The target is a PaaD-like protein (DUF59) involved in Fe-S cluster assembly, from Methanosarcinaceae.

Target sequence: MRGDGTIVTKEEVIEVLKTCYDPEIPINIIDLGLVYGVEVERDRVQIKMTLTMPGCPMGELIIENVKRKVEAIEGVKEAKIELVWDPPWTPERISEEAMKRITK

Starting antibody Fv, with heavy (HC) and light (LC) chains each numbered sequentially: VH: EVQLVQSGAEVKKPGESLKISCKGSGYKVTWHYIGWVRQMPGKGLEWMGMILLFLSIIRYSPSFQGQVTISADKSITTAYLQWSSLKASDTAMYYCARDTQGPSKGQTPPWGQGTLVTVSS VL: DIVMTQTPLSSPVTLGQPASISCRSSQSLQYSNKNTFLSWLQQRPGQPPRLLIYKVSTRGSGVPDRFSGSGAGTDFTLKISRVEAEDVGVYYCMQSFQFPYTFGGGTKVEIK

Predicted complex (target, then binder):
Amino acid sequence: MRGDGTIVTKEEVIEVLKTCYDPEIPINIIDLGLVYGVEVERDRVQIKMTLTMPGCPMGELIIENVKRKVEAIEGVKEAKIELVWDPPWTPERISEEAMKRITK
Amino acid sequence: EVQLVQSGAEVKKPGESLKISCKGSGYKVTWHYIGWVRQMPGKGLEWMGMILLFLSIIRYSPSFQGQVTISADKSITTAYLQWSSLKASDTAMYYCARDTQGPSKGQTPPWGQGTLVTVSS
Amino acid sequence: DIVMTQTPLSSPVTLGQPASISCRSSQSLQYSNKNTFLSWLQQRPGQPPRLLIYKVSTRGSGVPDRFSGSGAGTDFTLKISRVEAEDVGVYYCMQSFQFPYTFGGGTKVEIK
């Protein structure tokens, strides 16, 4: 709970996730399509996400950065990141806006 | 038909350069990783590295980092494996393979037919 | 790197009899959501490898049901219920849990 009595919203979490990047791809994880779900329960956040491949060497760094940034949101006590692999990620999941910048 | 087709066998001398190719077809080639696997004569399989063509994301196994160059030309759906200076110990069969966790959209992940590289003086 | 230890090195088998191949990983291949990234490949003489089994027990497309995979954690088994002549070749387990992906040393199945 925040100082004004409100709880963090899913939209606020998503905006923070847009500041998280893949270390090798200059696209945030929302636009890259790595985030499969965001759930907020009072002061706890659950995030389902994937990586561009299983066993990505930089995957732990991405997860740690996501957890750190989401837990820094006022009113969030804990962020839990669940790695999921179904469906497998493909470039089809890249947002149309990000796709335009890549193919430009 | 889902395929990976590799360039033909090579006979080389130590110190020469070489670039072999792996062309994918029959699926959205640029959307999947293509990996390179070495099989030395009479030996098992070794994963060398992989590339996602669409974004040019390249991953090397540590023992191959700096020993080979993996690259691609996504306009012709082709991945490459390259040596700047071959050694006799590079003599092996080289396969490319699509790296997925299993069949994708009912398609078995393909392996290329192999490229035999022979390096001898 | 995850070490994959495969036994036996060679498995001579009478036609129609079962074969069993063991694979042990140096660490668990299972993520918290229970996906286990263990595959089995078959390499027939003179041919490239092909996928037989993925995620421990799921047969690849077109793979006969005489091939079955089992196991959990670090211990995995490939079984061929009734070996046929076409099953001659080398079998590899492979992990795709952590890059670099690694293979077992291979098991040669042959008809005696």
């Amino acid at each position: 709970m925040r100082g004004d009595g409100t709880i963090v919203t899913k939209e606020e979490v998503i905006e923070v996730l847009k500041t998280c990047y893949d270390p090798e791809i200059p696209i945030n994880i929302i636009d890259l399509g790595l985030v499969y779900g965001v759930e907020v329960e009072r002061d706890r956040v659950q995030i389902k996400m994937t990586l561009t491949m299983p066993g990505c060497p930089m995957g732990e760094l991405i997860i740690e950065n996501v957890k750190r940034k989401v837990e820094a949101i006022e009113g969030v006590k804990e962020a839990k990141i669940e790695l999921v692999w179904d469906p497998p990620w493909t470039p089809e999941r890249i947002s149309e806006e990000a796709m335009k910048r890549i193919t430009k | 038909e889902v395929q990976l087709v590799q360039s033909g066998a090579e006979v080389k001398k130590p110190g020469e350069s070489l670039k072999i190719s792996c062309k994918g077809s029959g699926y959205k080639v640029t959307w999947h990783y293509i990996g390179w696997v070495r099989q030395m004569p009479g030996k098992g399989l070794e994963w060398m590295g992989m590339i996602l063509l669409f974004l040019s994301i390249i991953r090397y196994s540590p023992s191959f980092q700096g020993q080979v160059t993996i690259s691609a030309d996504k306009s012709i759906t082709t991945a490459y494996l390259q040596w700047s200076s071959l050694k006799a110990s590079d003599t092996a069969m080289y396969y490319c393979a699509r790296d997925t966790q299993g069949p994708s959209k009912g398609q078995t992940p393909p392996w290329g037919q192999g490229t035999l590289v022979t390096v001898s003086s | 790197d995850i070490v994959m230890t495969q036994t036996p090195l060679s498995s001579p088998v009478t036609l129609g009899q079962p074969a069993s191949i063991s694979c042990r990983s140096s660490q668990s291949l299972q993520y918290s959501n229970k996906n286990t990234f263990l595959s089995w490949l078959q390499q027939r003489p003179g041919q490239p490898p092909r996928l037989l089994i993925y995620k421990v027990s799921t047969r690849g497309s077109g793979v006969p049901d005489r091939f079955s995979g089992s196991g959990a954690g670090t211990d995995f088994t490939l079984k061929i219920s009734r070996v046929e002549a076409e099953d001659v070749g080398v079998y590899y387990c492979m992990q795709s849990f952590q890059f670099p992906y690694t293979f077992g040393g291979g098991t040669k199945v042959e008809i005696k």

All structures and effects on binding here are computed, not measured, and reflect how a structure prediction model judges the interface.

## Round 1: HC F54V

HC Phe54 rests against the target's Pro91 and Met99 (residues without HC or LC always belong to the target). What does a smaller valine do here?

Predicted binding is essentially unchanged, so the starting design remains the running best. Valine reaches the same residues, which suggests that this greasy patch does not require a ring.

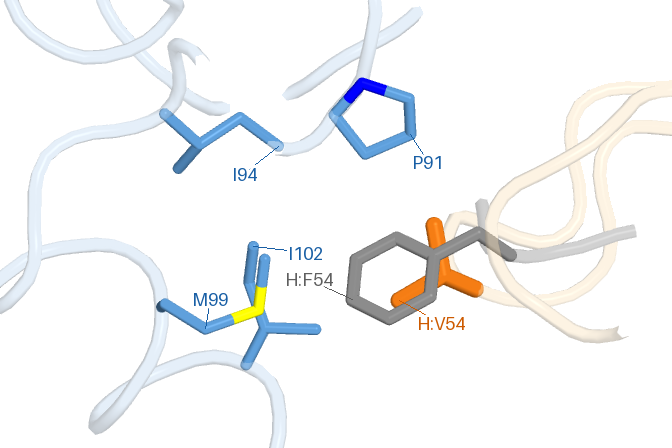
HC F54V, with the old side chain in gray, the new one in orange, and target Pro91, Ile94, Met99 and Ile102 in blue. Dashes in these pictures mark polar contacts in a single prediction; the text follows the consensus of the predictions, so the two can differ.

## Round 2: HC W31Y

What happens when HC Trp31, which lies against Pro91 and Glu92, becomes tyrosine?

Predicted affinity increases, and this becomes the running best. Tyrosine keeps those partners, while HC Leu52 gains contact with Pro91. Aromatic rings often sit well on proline, and the smaller ring may let the neighboring loop settle closer.

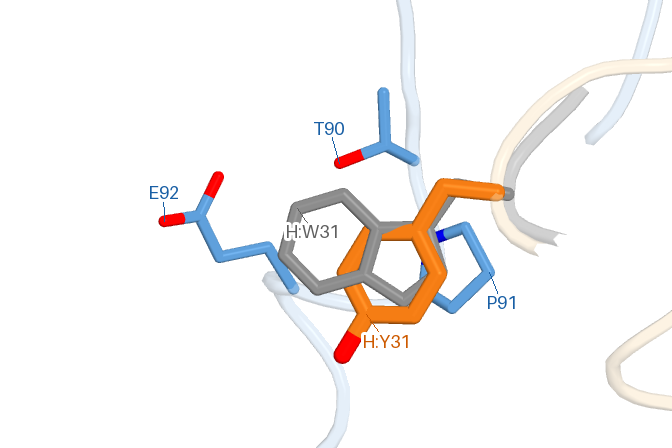
HC W31Y beside target Thr90, Pro91 and Glu92.

## Round 3: HC Y31P, Y33E, F54I and LC F37Y

HC Tyr31 touches Pro91 and Glu92, HC Tyr33 hydrogen-bonds to Thr52 and meets Met53, HC Phe54 contacts Pro91 and Met99, and LC Phe37 sits against Pro54 and Trp85. What if they become proline, glutamate, isoleucine and tyrosine, respectively?

The modelled interaction gets much weaker. The antibody cannot be placed reliably, so there are no new contacts to read. Losing several rings is a plausible cause, but no single change can be blamed.

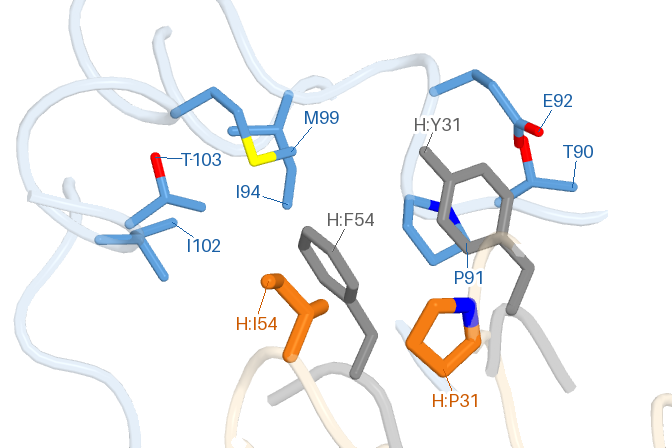
HC F54I and Y31P near target Pro91, Glu92, Ile94 and Met99.

## Round 4: HC F54N

How does a polar asparagine fare where HC Phe54 meets Pro91 and Met99?

It is predicted to destabilize the complex greatly. Asparagine still reaches Pro91 but loses Met99. Since the similarly small valine is tolerated, the likely problem is putting an amide on a hydrophobic surface.

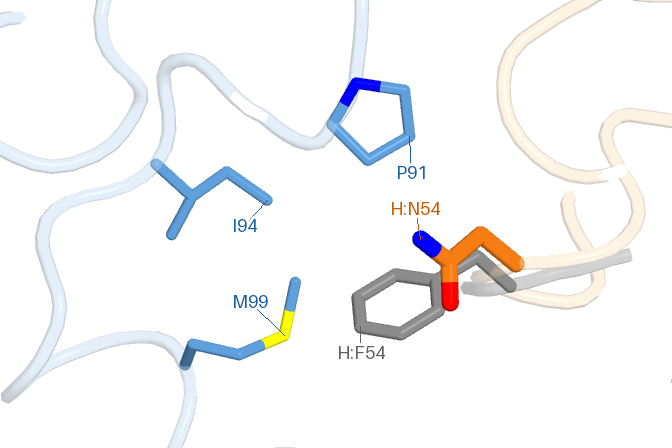
HC F54N with target Pro91, Ile94 and Met99.

## Round 5: LC Y31L

LC Tyr31 leans on Leu83 and Trp85. What comes of trading its ring for leucine?

Predicted binding is reduced. Leucine keeps Trp85 but misses Leu83, and LC Asn35 also loses touch with Trp85. Tyrosine's length and flat face probably help it span this patch.

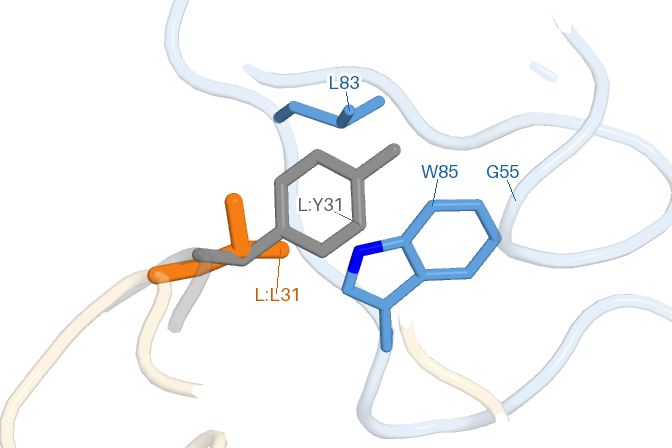
LC Y31L beside target Gly55, Leu83 and Trp85.

## Round 6: HC L55N

HC Leu55 contacts Ile102. What does asparagine, similar in shape but polar, do in its place?

Predicted affinity decreases sharply, leaving the round 2 design as the running best. No dependable arrangement of the complex emerges. An amide may pay too much to shed its water beside the nonpolar Ile102.

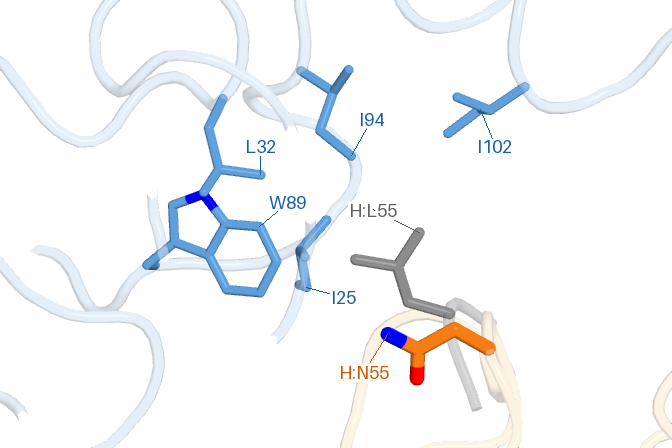
HC L55N among target Ile25, Leu32, Trp89, Ile94 and Ile102.

## Round 7: LC N33D

In the running best, LC Asn33 has no lasting contact with the target. What follows from making it a negatively charged aspartate?

The modelled interaction gets stronger, and the change is carried forward. Aspartate touches Val84 and hydrogen-bonds to the backbone of Trp85. LC Asn35 gains a hydrogen bond to Asp86, and HC Arg59 a salt bridge to Asp22. These links appear to outweigh both the like charge of nearby Asp86 and some lost packing by HC Met50 and HC Leu52.

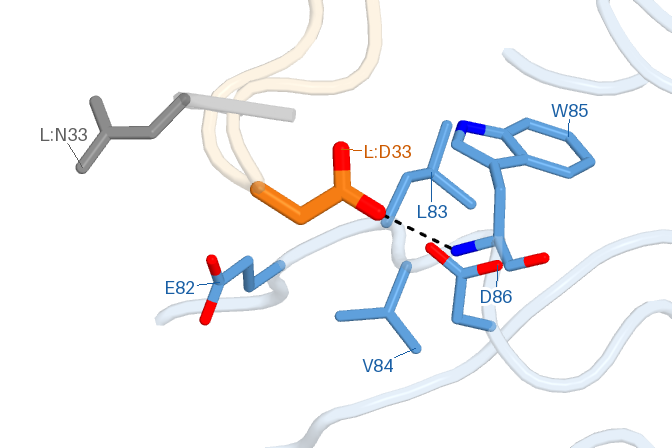
LC N33D near target Val84, Trp85 and Asp86, with the old binder laid onto the new pose.

## Round 8: HC H32Y, G102Q and LC K34G, F99M

HC His32, HC Gly102 and LC Lys34 have no consistent target partners, while LC Phe99 touches Met53 and shares a backbone hydrogen bond with Gly55. What if they become tyrosine, glutamine, glycine and methionine?

Predicted binding is improved, and all four changes join the running best. LC Met99 keeps the backbone bond and lies along Met53, Gly55, Cys56 and Pro57, perhaps because a flexible chain follows this loop better than a ring. HC Gln102 hydrogen-bonds to the backbone of Trp89, HC Tyr32 grazes Thr90, and LC Gly34 finds no regular partner. The gain can only be credited to the set.

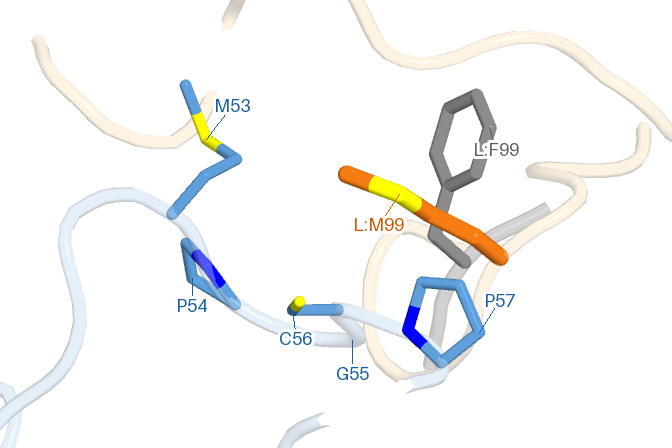
LC F99M along target Met53, Pro54, Gly55, Cys56 and Pro57.

## Round 9: LC D33R

LC Asp33 contacts Val84 and the backbone of Trp85, close to the negative Asp86. What does reversing its charge with arginine do?

Predicted affinity decreases. Arginine does not settle on the target, and LC Asn35 trades its hydrogen bond to Asp86 for contact with Trp85. A short hydrogen-bond acceptor seems to matter more here than an opposite charge.

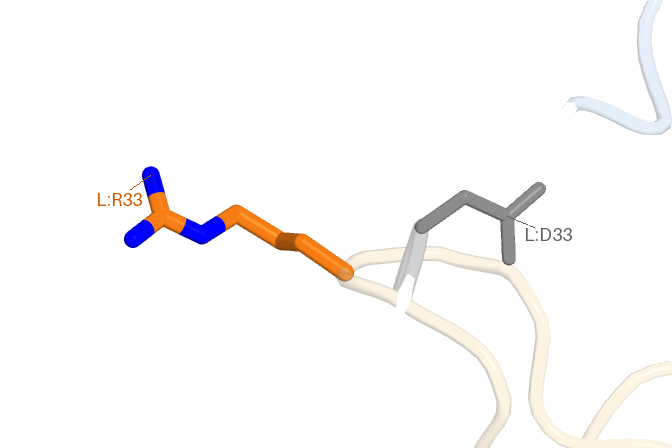
LC D33R, with the old binder laid onto the new pose and no target residue near enough to draw.

## Round 10: HC L55Y, R59Y, Q102Y and LC K55Y

HC Leu55 skims Ile27, Leu32, Trp89, Ile94 and Ile102, and HC Gln102 bonds to the backbone of Trp89. Salt bridges join HC Arg59 to Asp22 and Glu24, and LC Lys55 to Asp86. What if all four antibody residues become tyrosine?

Together they are predicted to destabilize the complex severely, and no trustworthy binding geometry remains. Removing positive charges opposite acidic residues and crowding the hydrophobic patch could both contribute, but their effects cannot be separated.

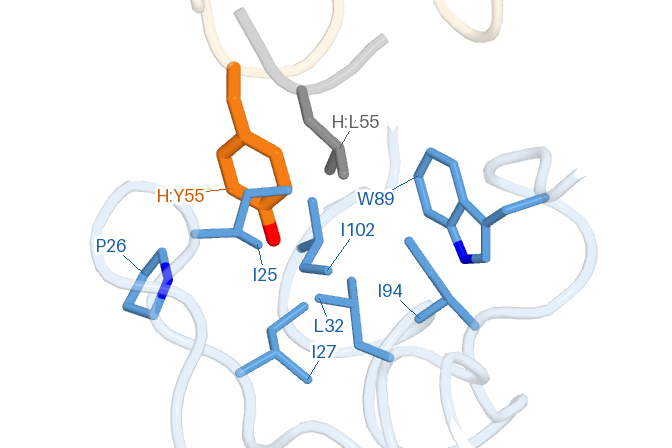
HC L55Y among target Ile27, Leu32, Trp89, Ile94 and Ile102.

## Round 11: HC Y31I

How does isoleucine compare with HC Tyr31 against Pro91 and Glu92?

Predicted binding is greatly reduced. Isoleucine touches the same residues, so the local contacts do not explain the drop. Elsewhere, HC Arg59 loses Asp22 and HC Tyr33 loses packing against Thr52, although HC Lys28 gains a salt bridge to Glu92. A flat ring may suit Pro91 better than a branched chain.

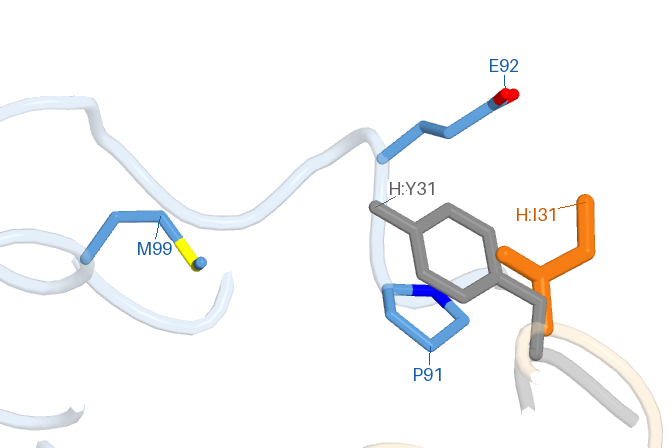
HC Y31I beside target Pro91, Glu92 and Met99.

## Round 12: HC Y32F, Y33M and LC Y31L, Y101Q

HC Tyr32 brushes Thr90, and HC Tyr33 engages Thr52 and Met53. LC Tyr31 covers Leu83 and Trp85 and hydrogen-bonds to the backbone of Gly55, as LC Tyr101 does to that of Pro54. What happens with phenylalanine, methionine, leucine and glutamine in their places?

Predicted affinity decreases steeply, and the antibody's position becomes uncertain. Lost hydroxyl bonds are a likely factor. LC Y31L is unfavorable alone in round 5, but its share here is unknown.

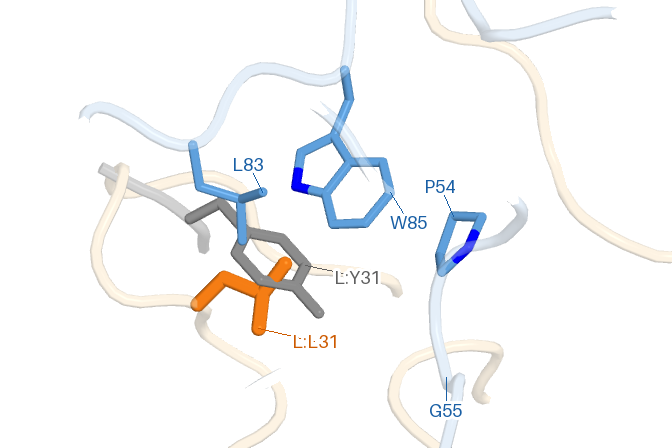
LC Y31L with target Pro54, Gly55, Leu83 and Trp85.

## Round 13: HC F54L

HC Phe54 now meets Pro91, Ile94 and Met99. What is the effect of leucine?

The modelled interaction stays about the same, and the running best keeps phenylalanine. Leucine holds Pro91 and Met99 and exchanges Ile94 for Ile102. As with valine, hydrophobic character appears to count for more than exact shape.

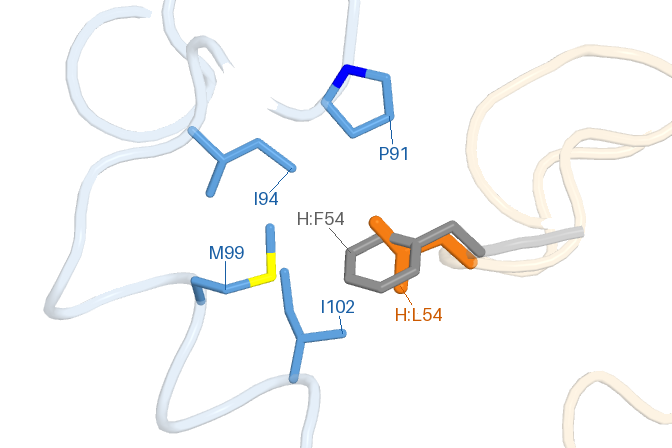
HC F54L near target Pro91, Ile94, Met99 and Ile102.

## Round 14: HC Y32Q

HC Tyr32 makes only glancing contact with Thr90. What if it becomes glutamine?

The change is predicted to destabilize the complex. Glutamine has no stable partner, HC Tyr33 shifts its hydrogen bond to the backbone of Thr52 and loses packing there, and HC Phe54 loses Ile94. The ring may therefore help position its neighbors.

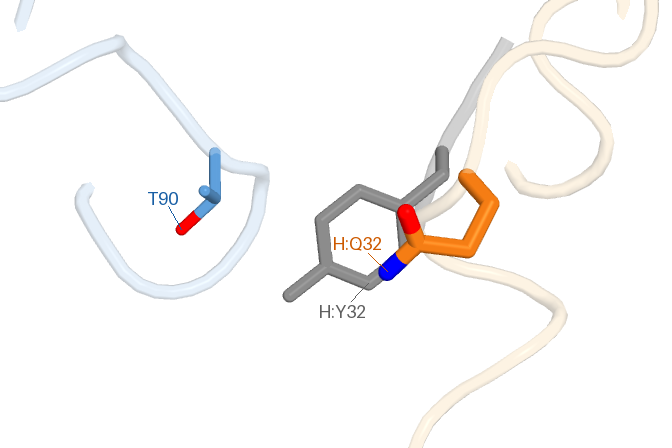
HC Y32Q beside target Thr90.

## Round 15: LC F37Y

LC Phe37 nestles against Pro54 and Trp85. What does adding a hydroxyl do?

The modelled interaction gets far weaker. Tyrosine loses Pro54 and only grazes Trp85. LC Tyr31 and LC Phe97 lose their hydrogen bonds to the backbone of Gly55, and HC Arg59 loses Asp22. This spot probably has no room for an extra polar group.

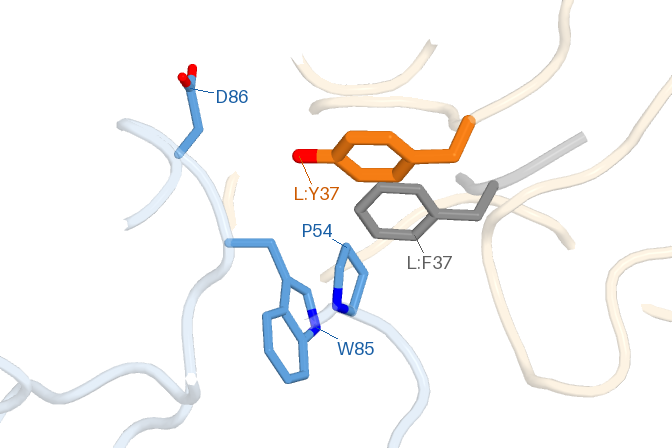
LC F37Y with target Pro54, Trp85 and Asp86.

## What the predictions favor

The overall best is the round 8 design, with predicted binding much improved over the start. It carries HC W31Y, H32Y and G102Q, plus LC N33D, K34G and F99M.

Final sequence: VH: EVQLVQSGAEVKKPGESLKISCKGSGYKVTYYYIGWVRQMPGKGLEWMGMILLFLSIIRYSPSFQGQVTISADKSITTAYLQWSSLKASDTAMYYCARDTQQPSKGQTPPWGQGTLVTVSS VL: DIVMTQTPLSSPVTLGQPASISCRSSQSLQYSDGNTFLSWLQQRPGQPPRLLIYKVSTRGSGVPDRFSGSGAGTDFTLKISRVEAEDVGVYYCMQSFQMPYTFGGGTKVEIK

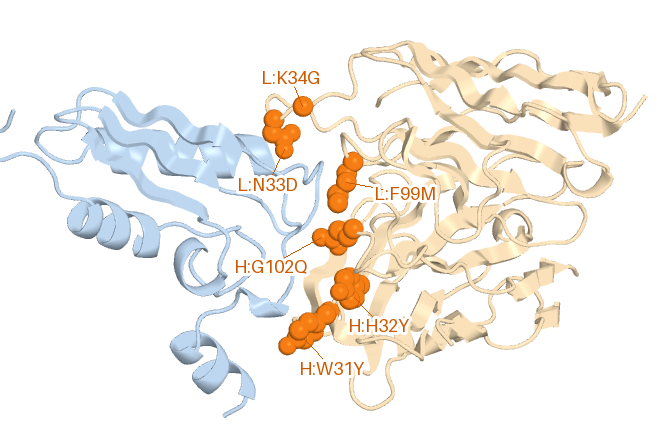
The final complex, with the target in pale blue, the binder in pale orange and side chains that differ from the start as orange spheres.

Around Pro91 and the neighboring hydrophobic patch, the predictions favor tyrosine at HC 31 and HC 32, a nonpolar residue at HC 54 (phenylalanine, leucine or valine), and leucine at HC 55. Along Leu83 to Trp85, they favor LC Tyr31, LC Phe37 and a short acceptor, aspartate, at LC 33.

Other positions are tested only in groups, so their roles are less certain. In the best model, HC Tyr33, LC Met99 and LC Tyr101 grip the Thr52 to Pro57 loop, HC Gln102 bonds to the backbone of Trp89, and the positive HC Arg59 and LC Lys55 pair with the target's acidic residues.

The predictions argue against polar side chains at HC 54 and HC 55, aliphatic replacements for either chain's Tyr31, arginine at LC 33, and a hydroxyl on LC Phe37.